Mutating a nanobody against a DUF551 domain-containing protein

Target, a DUF551 domain-containing protein from Pseudomonadota: MSHLKDKLPKNWVLIQEEKESIFSNELKRELILGHVLFDKKAVAIARKEGEDDILFFFENQEDQYAEVHLTWNHETNPIWPSTLLFRSFNDWKKTIEDDDSE

Starting nanobody (VHH): EVQLVESGGRLVRTGGSLRLSCAASGYTFYRYEMGWFRQAPGKEREVVAAINPSGLQTWYADSVKGRFTISRDNAKNTVYLQMNSLKPEDTAVYYCARADHRRNSPDLGERFAYWGQGTQVTVSS

The two are predicted to dock like this:
Amino acid sequence: MSHLKDKLPKNWVLIQEEKESIFSNELKRELILGHVLFDKKAVAIARKEGEDDILFFFENQEDQYAEVHLTWNHETNPIWPSTLLFRSFNDWKKTIEDDDSE
Amino acid sequence: EVQLVESGGRLVRTGGSLRLSCAASGYTFYRYEMGWFRQAPGKEREVVAAINPSGLQTWYADSVKGRFTISRDNAKNTVYLQMNSLKPEDTAVYYCARADHRRNSPDLGERFAYWGQGTQVTVSS
Repeated sequence: MSHLKDKLPKNWVLIQEEKESIFSNELKRELILGHVLFDKKAVAIARKEGEDDILFFFENQEDQYAEVHLTWNHETNPIWPSTLLFRSFNDWKKTIEDDDSE
Repeated sequence: EVQLVESGGRLVRTGGSLRLSCAASGYTFYRYEMGWFRQAPGKEREVVAAINPSGLQTWYADSVKGRFTISRDNAKNTVYLQMNSLKPEDTAVYYCARADHRRNSPDLGERFAYWGQGTQVTVSS
């Protein structure tokens, strides 16, 4: 995890260790029953600069990464927060690089 | 630019079925929630169904739950609305919409910003 700083795509930065719980606790607060991430143990890894897009890591599941757009709302619909799942860091990174080239 | 084109609206009898399609272009389709809205004459546009990027999580308005099914095919950049057991009150122009992630409203309908031209569905008695 600590070596990810040099591997992050453009405009993404590591979340400082002392701030990690801010994002992981906010994710938990936004999730309701029915959401794909409900009741999962998440670790916030990286943030898109100036945005509420967060990459989360999940240790014990097939899709180990999720890109989430945090809303800072108590959500009542399990479609939100917007979530994309990835099997690996490199799969996630590729989608960011592809989106940036558009 | 984001372009959404609905098709499939027509006249059907009460109790009939109809499938609407929405062809999307101009953006990375698989990253966005999509929705179907409708607007009946003299009424405000309302969200009737929504679907997350993977297609595995859906939402329906109470008035259509159990009768309408939203789905998507990310390989074809297409969203569908299967409408069964149609009623005269389902008569409306139906719009496909894409979410705008800059919108964080608690109102589901306010989460959507990009719209198609609409397709007319008319359900006769």

The site centers on target I79, W80 and S82, with binder E33 against them and CDR3 gathered around W80. CDR3 also reaches target H69, T71, N73 and E75. CDR1 meets target L84 and the acidic E67 and D99, while CDR2 faces target G34, N77, I79 and L84.

All structures and binding effects here are computed estimates, untested by experiment. Numbering is sequential along each chain, not by an antibody scheme. Mutations are always in the binder, and each mutant is built from the best design so far, replacing it only where stated.

Will the target be bound less tightly after W59->F and R111->K?

Prediction: No, about equally tightly. In CDR3, lysine keeps arginine's salt bridge to target E75 and its packing on W80. In CDR2, the smaller F59 only grazes target N77, where tryptophan packed, apparently at little cost.

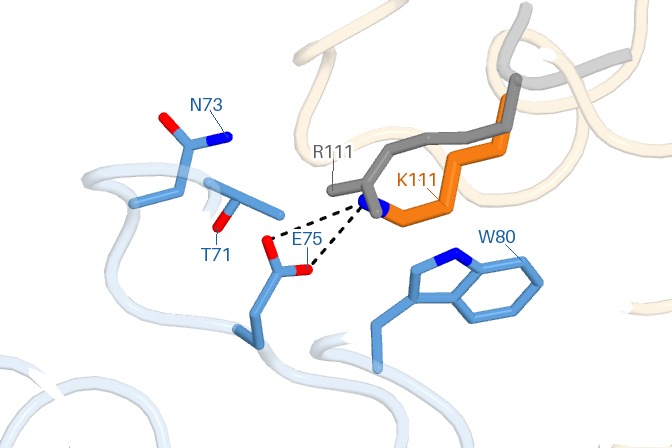
R111->K beside target E75 and W80, with the old side chain gray, the new one orange and target residues blue. The close-ups each come from a single predicted structure, whose polar contacts are dashed; some don't hold up in repeat predictions, and the text doesn't count them.

Do R31->K, I51->L and N104->E tend to improve or spoil binding?

Prediction: They spoil it badly. K31 keeps the salt bridge to target D99 but loses arginine's bridge to E67 and hydrogen bond to T95. E104 loses a backbone hydrogen bond to target N73, while position 51 stays marginal. Lysine may be unable to span arginine's partners, though its effect is not isolated.

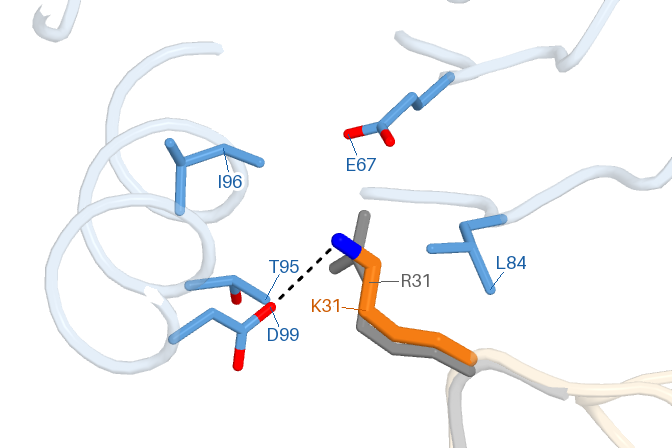
R31->K among target E67, L84, T95 and D99.

Is S54->T something I'd regret ordering?

Prediction: Not really; binding is about unchanged. Neither side chain at this CDR2 position makes a lasting contact with the target in this design.

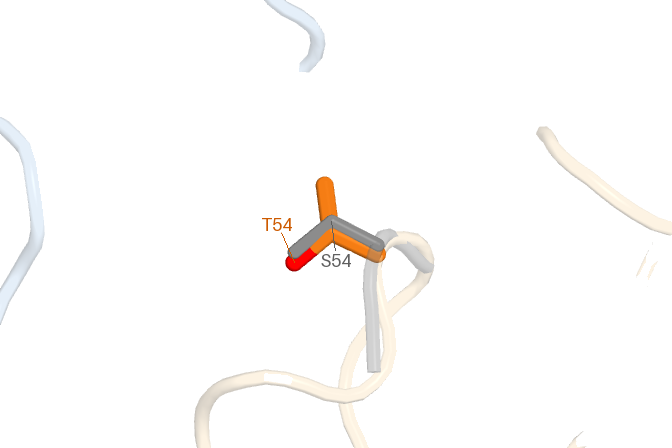
S54->T, with no target residue near enough to draw.

Which binds more strongly, the Q57->F mutant or the best design so far?

Prediction: The best design so far. Q57 in CDR2 hydrogen-bonds to the backbone of target G34. Phenylalanine instead rests against target G34 and V36, which seems too little compensation.

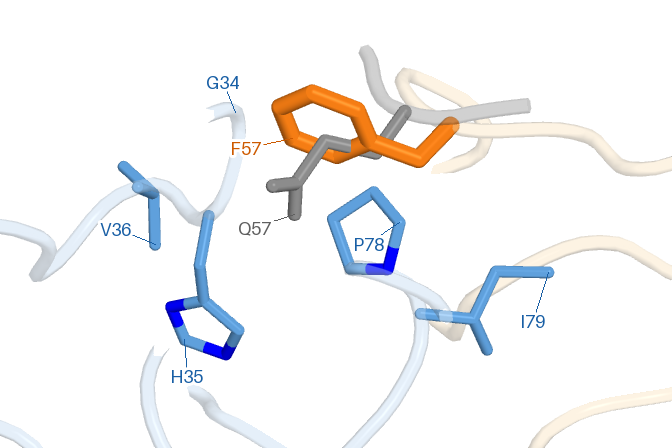
Q57->F beside target G34, H35 and V36.

Will the target be bound less tightly after A50->F and R111->W?

Prediction: Yes, far less tightly, and no reliable binding pose emerges. Tryptophan cannot replace the salt bridge from R111 to target E75, and phenylalanine may crowd target I79, which A50 only brushes. Either could be responsible.

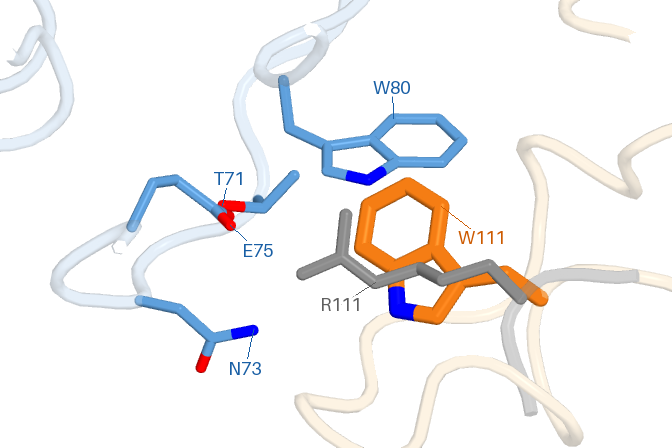
R111->W laid onto the earlier design's pose, near target E75 and W80.

Do Y30->P, R31->D and P106->K help or harm binding?

Prediction: They harm it greatly, leaving the nanobody's placement uncertain. Y30 and P106 hardly engage the target, whereas R31 pairs with target E67 and D99. Aspartate would plausibly repel those acids, and proline might also distort CDR1.

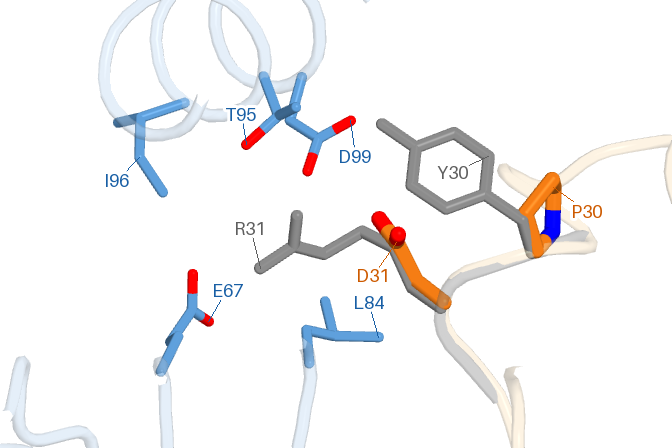
R31->D and Y30->P laid onto the earlier design's pose, near target E67, L84 and D99.

Would I regret ordering Q57->I?

Prediction: No, it improves binding, and this becomes the best design so far. Isoleucine gives up the hydrogen bond to target G34 but nestles against H35, V36, P78 and I79. Its compact, branched shape seems to fit between these target loops better than phenylalanine's flat ring.

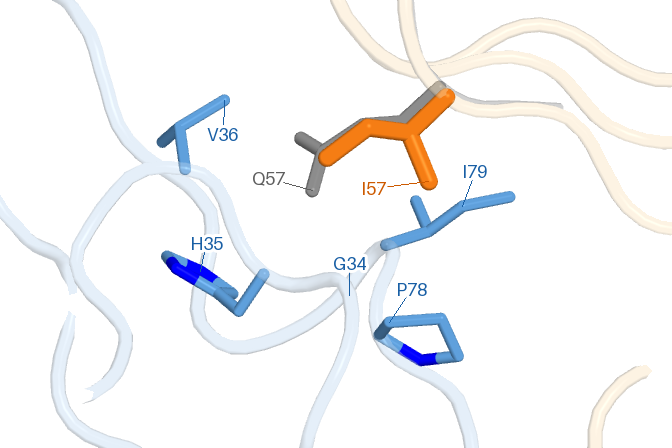
Q57->I among target H35, V36, P78 and I79.

Rank S54->T with I57->E against the best design so far: which binds more strongly?

Prediction: The best design so far. Glutamate only skims target G34, P78 and I79, and T54 finds no steady partner. Since S54->T alone is neutral earlier, the loss of isoleucine's packing is the likelier cause.

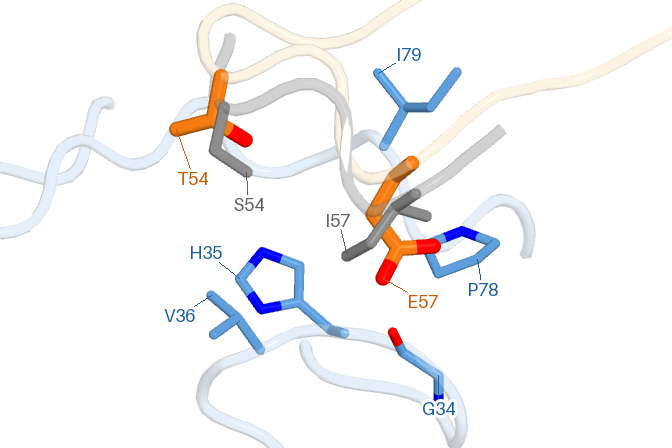
I57->E and S54->T near target G34, P78 and I79.

Will the target be held less tightly after E33->P, I57->E and H101->Y?

Prediction: Yes, less tightly. P33 keeps its packing but loses the hydrogen bond to target S82, and Y101 loses a backbone hydrogen bond to target H69. E57 hydrogen-bonds to the backbone of target V36 but gives up packing on H35, P78 and I79. These effects cannot be separated.

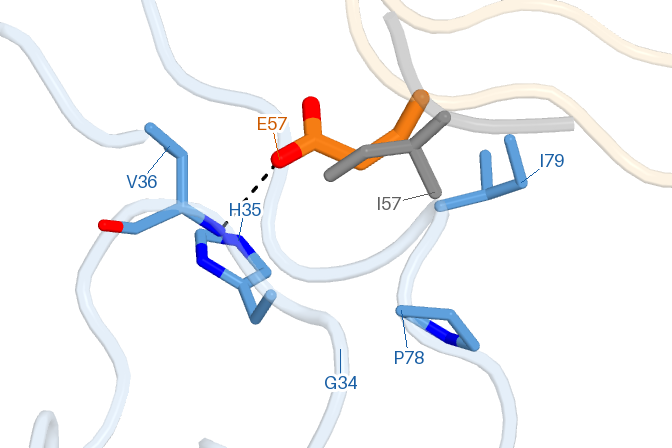
I57->E beside target V36, P78 and I79.

Do R31->K, E33->D and N52->D tend to improve or spoil binding?

Prediction: They spoil it severely, with no dependable pose. Each looks conservative, yet together they alter the binder's partners for target E67, D99, S82 and I79. Changed reach and an added charge beside the nonpolar I79 are possible reasons.

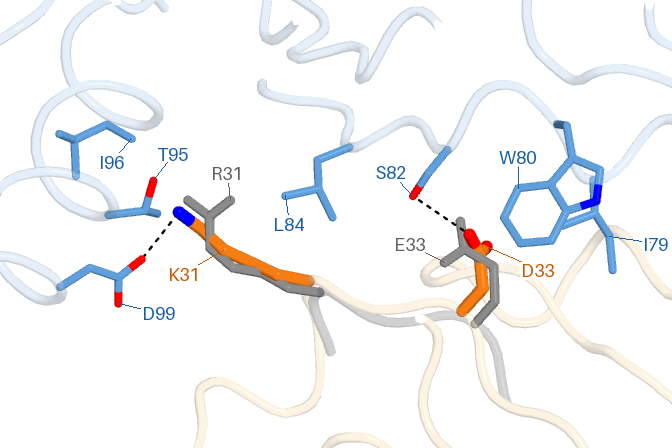
R31->K and E33->D near target I79, W80, S82 and D99.

Is H101->F an order I'd regret?

Prediction: Probably; binding gets worse. This CDR3 ring still lies against target H69 and S82, but the position's hydrogen bonds to both disappear, and binder N52 stops packing on target I79. With these binder neighbors, the nonpolar ring apparently does not repay the losses.

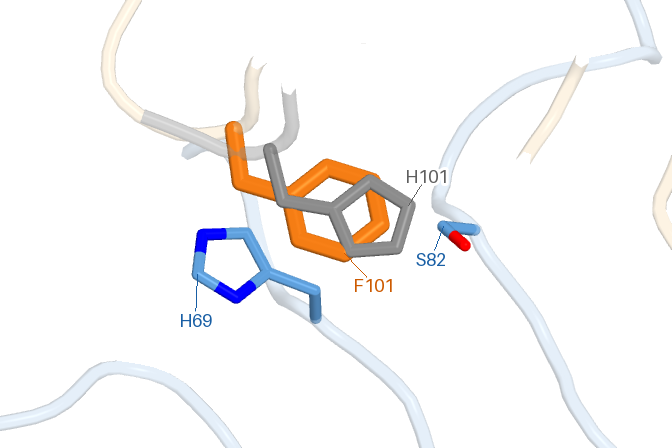
H101->F beside target H69 and S82.

Which binds more strongly, the mutant with Y30->K, I57->M and F112->N or the best design so far?

Prediction: The best design so far, by a wide margin. K30 gains a salt bridge to target D99, but the pose shifts, M57 loses isoleucine's packing, and N112 gives up phenylalanine's contact with target W80. Lost nonpolar contact probably outweighs the new charge pair.

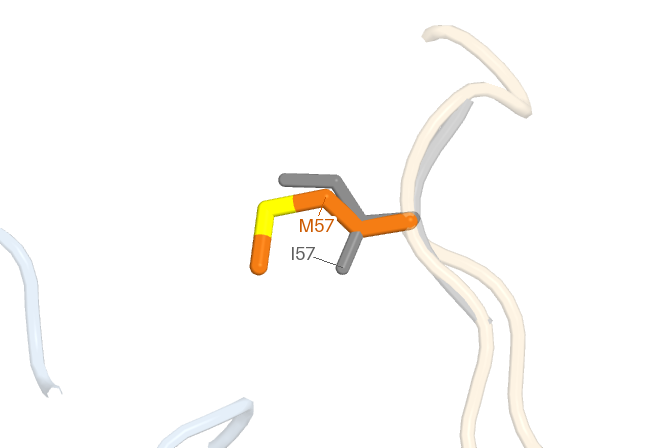
I57->M, with the old binder laid onto the new pose and no target residue close enough to draw.

Will binding weaken after E33->N, I57->Y and H101->Q?

Prediction: Yes, sharply, and no convincing pose remains. The replaced residues cover target H69, V36 and much of the stretch from P78 to S82. Tyrosine may fit poorly at 57, as phenylalanine seems to, but the cause is unresolved.

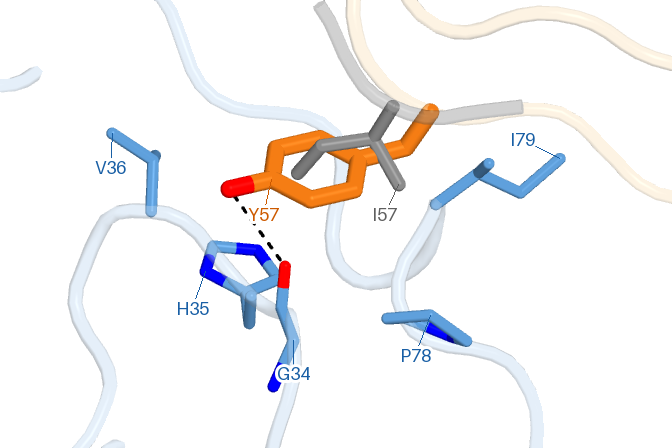
I57->Y near target H35, V36, P78 and I79.

Do N52->V, P53->Y and I57->H help or hurt binding?

Prediction: They hurt it greatly, and the complex cannot be modeled with confidence. Beforehand, N52 and I57 lean on target I79, and P53 on target L84. Bulkier rings could disrupt this close CDR2 fit.

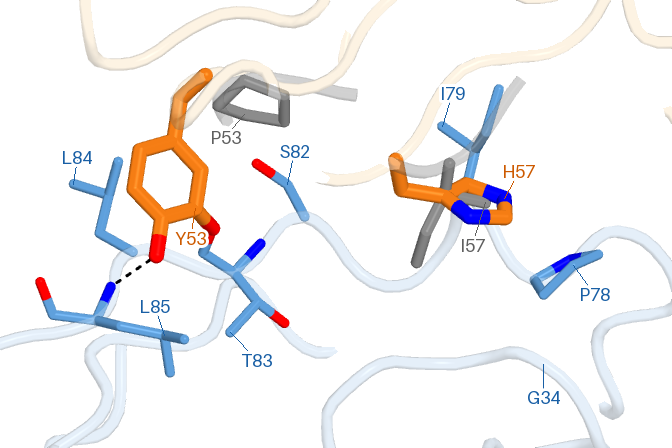
I57->H and P53->Y near target P78, I79 and L84.

Would I regret ordering Y30->F, R31->L and N104->T?

Prediction: Probably; binding gets much worse. F30 gains packing on target T95, and T104 preserves asparagine's contacts. L31 still touches target L84 and D99 but cannot form salt bridges to E67 and D99, making the missing charge the leading suspect.

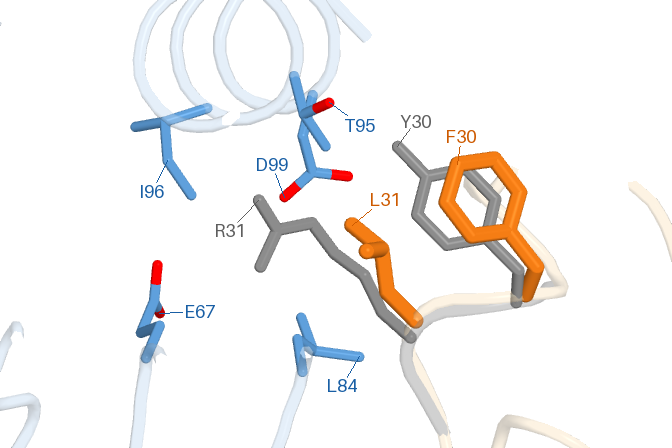
R31->L and Y30->F among target E67, L84, T95 and D99.

Rank E33->P, N52->S and H101->F together against the best design so far: which binds more strongly?

Prediction: The mutant appears stronger, and all its mutations are carried forward. P33 sits against target I79, W80 and S82, and F101 against target H69 and S82, both without their predecessors' hydrogen bonds. S52 eases away from target I79, while binder A50 and A99 gain packing on target I79 and W80, respectively. Because H101->F alone is unfavorable, the gain needs at least one companion mutation. Smaller neighbors may let this surface settle closer.

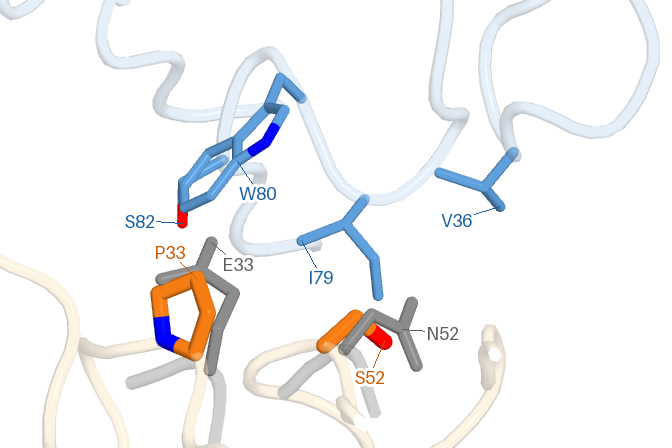
E33->P and N52->S near target I79, W80 and S82.

Will this design bind less tightly after S54->T and I57->E?

Prediction: No, more tightly, and it becomes the best design so far. T54 now reaches target L85. Where I57 packs only on target P78 and I79, E57 adds H35 and V36 and hydrogen-bonds to the V36 backbone. The same pair is unfavorable earlier, so the changes at 33, 52 and 101 may have repositioned CDR2.

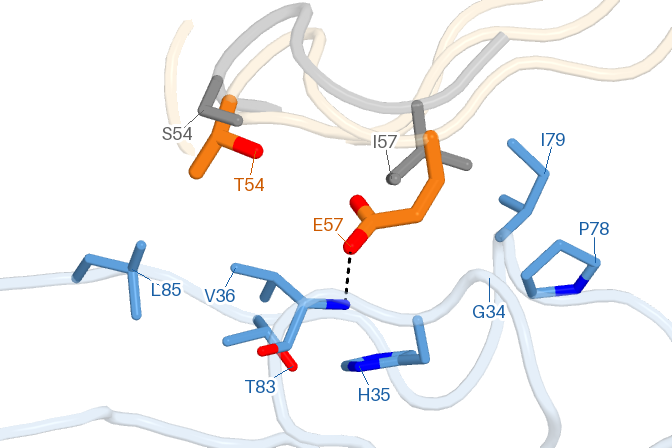
I57->E and S54->T among target H35, V36, P78, I79 and L85.

Do P33->E and F101->H tend to improve or spoil binding?

Prediction: They spoil it badly. E33 makes hydrogen bonds to target W80 and S82, and the H101 backbone to target H69. However, position 101 loses its packing on target W80 and S82, and binder A50, T54 and A99 lose theirs on the target too. Close fit seems worth more here than the added hydrogen bonds.

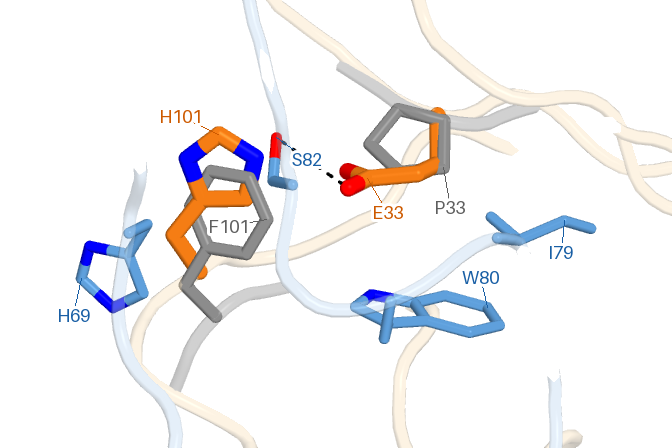
P33->E and F101->H near target H69, I79, W80 and S82.

The best design overall carries E33->P, N52->S, S54->T, Q57->E and H101->F, and is predicted to bind far better than the start, with a confidently modeled interface.

Final sequence: EVQLVESGGRLVRTGGSLRLSCAASGYTFYRYPMGWFRQAPGKEREVVAAISPTGLETWYADSVKGRFTISRDNAKNTVYLQMNSLKPEDTAVYYCARADFRRNSPDLGERFAYWGQGTQVTVSS

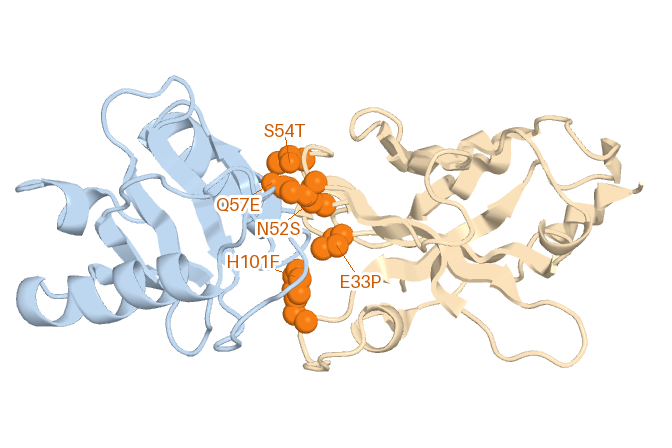
The final complex, with the target pale blue, the binder pale orange and side chains that differ from the start as orange spheres.

Against this target, the predictions favor a largely nonpolar cover over target H69, I79, W80 and S82, supplied by binder P33, F101, L108 and the small A50 and A99. P33, S52 and F101 are favored as a set. Around them, the models favor arginine at 31 for target E67 and D99, arginine or lysine at 111 for target E75, and proline at 53 against target L84. Position 57 does best when it packs between target V36 and P78: isoleucine with the original core, or glutamate alongside T54 with the remodeled one.

The predictions discourage replacing R31, putting aromatic rings at 57, adding bulk at 50 or 53, and making 112 polar, although most of that evidence comes from combined mutations. They also favor retesting a rejected mutation once its neighbors change.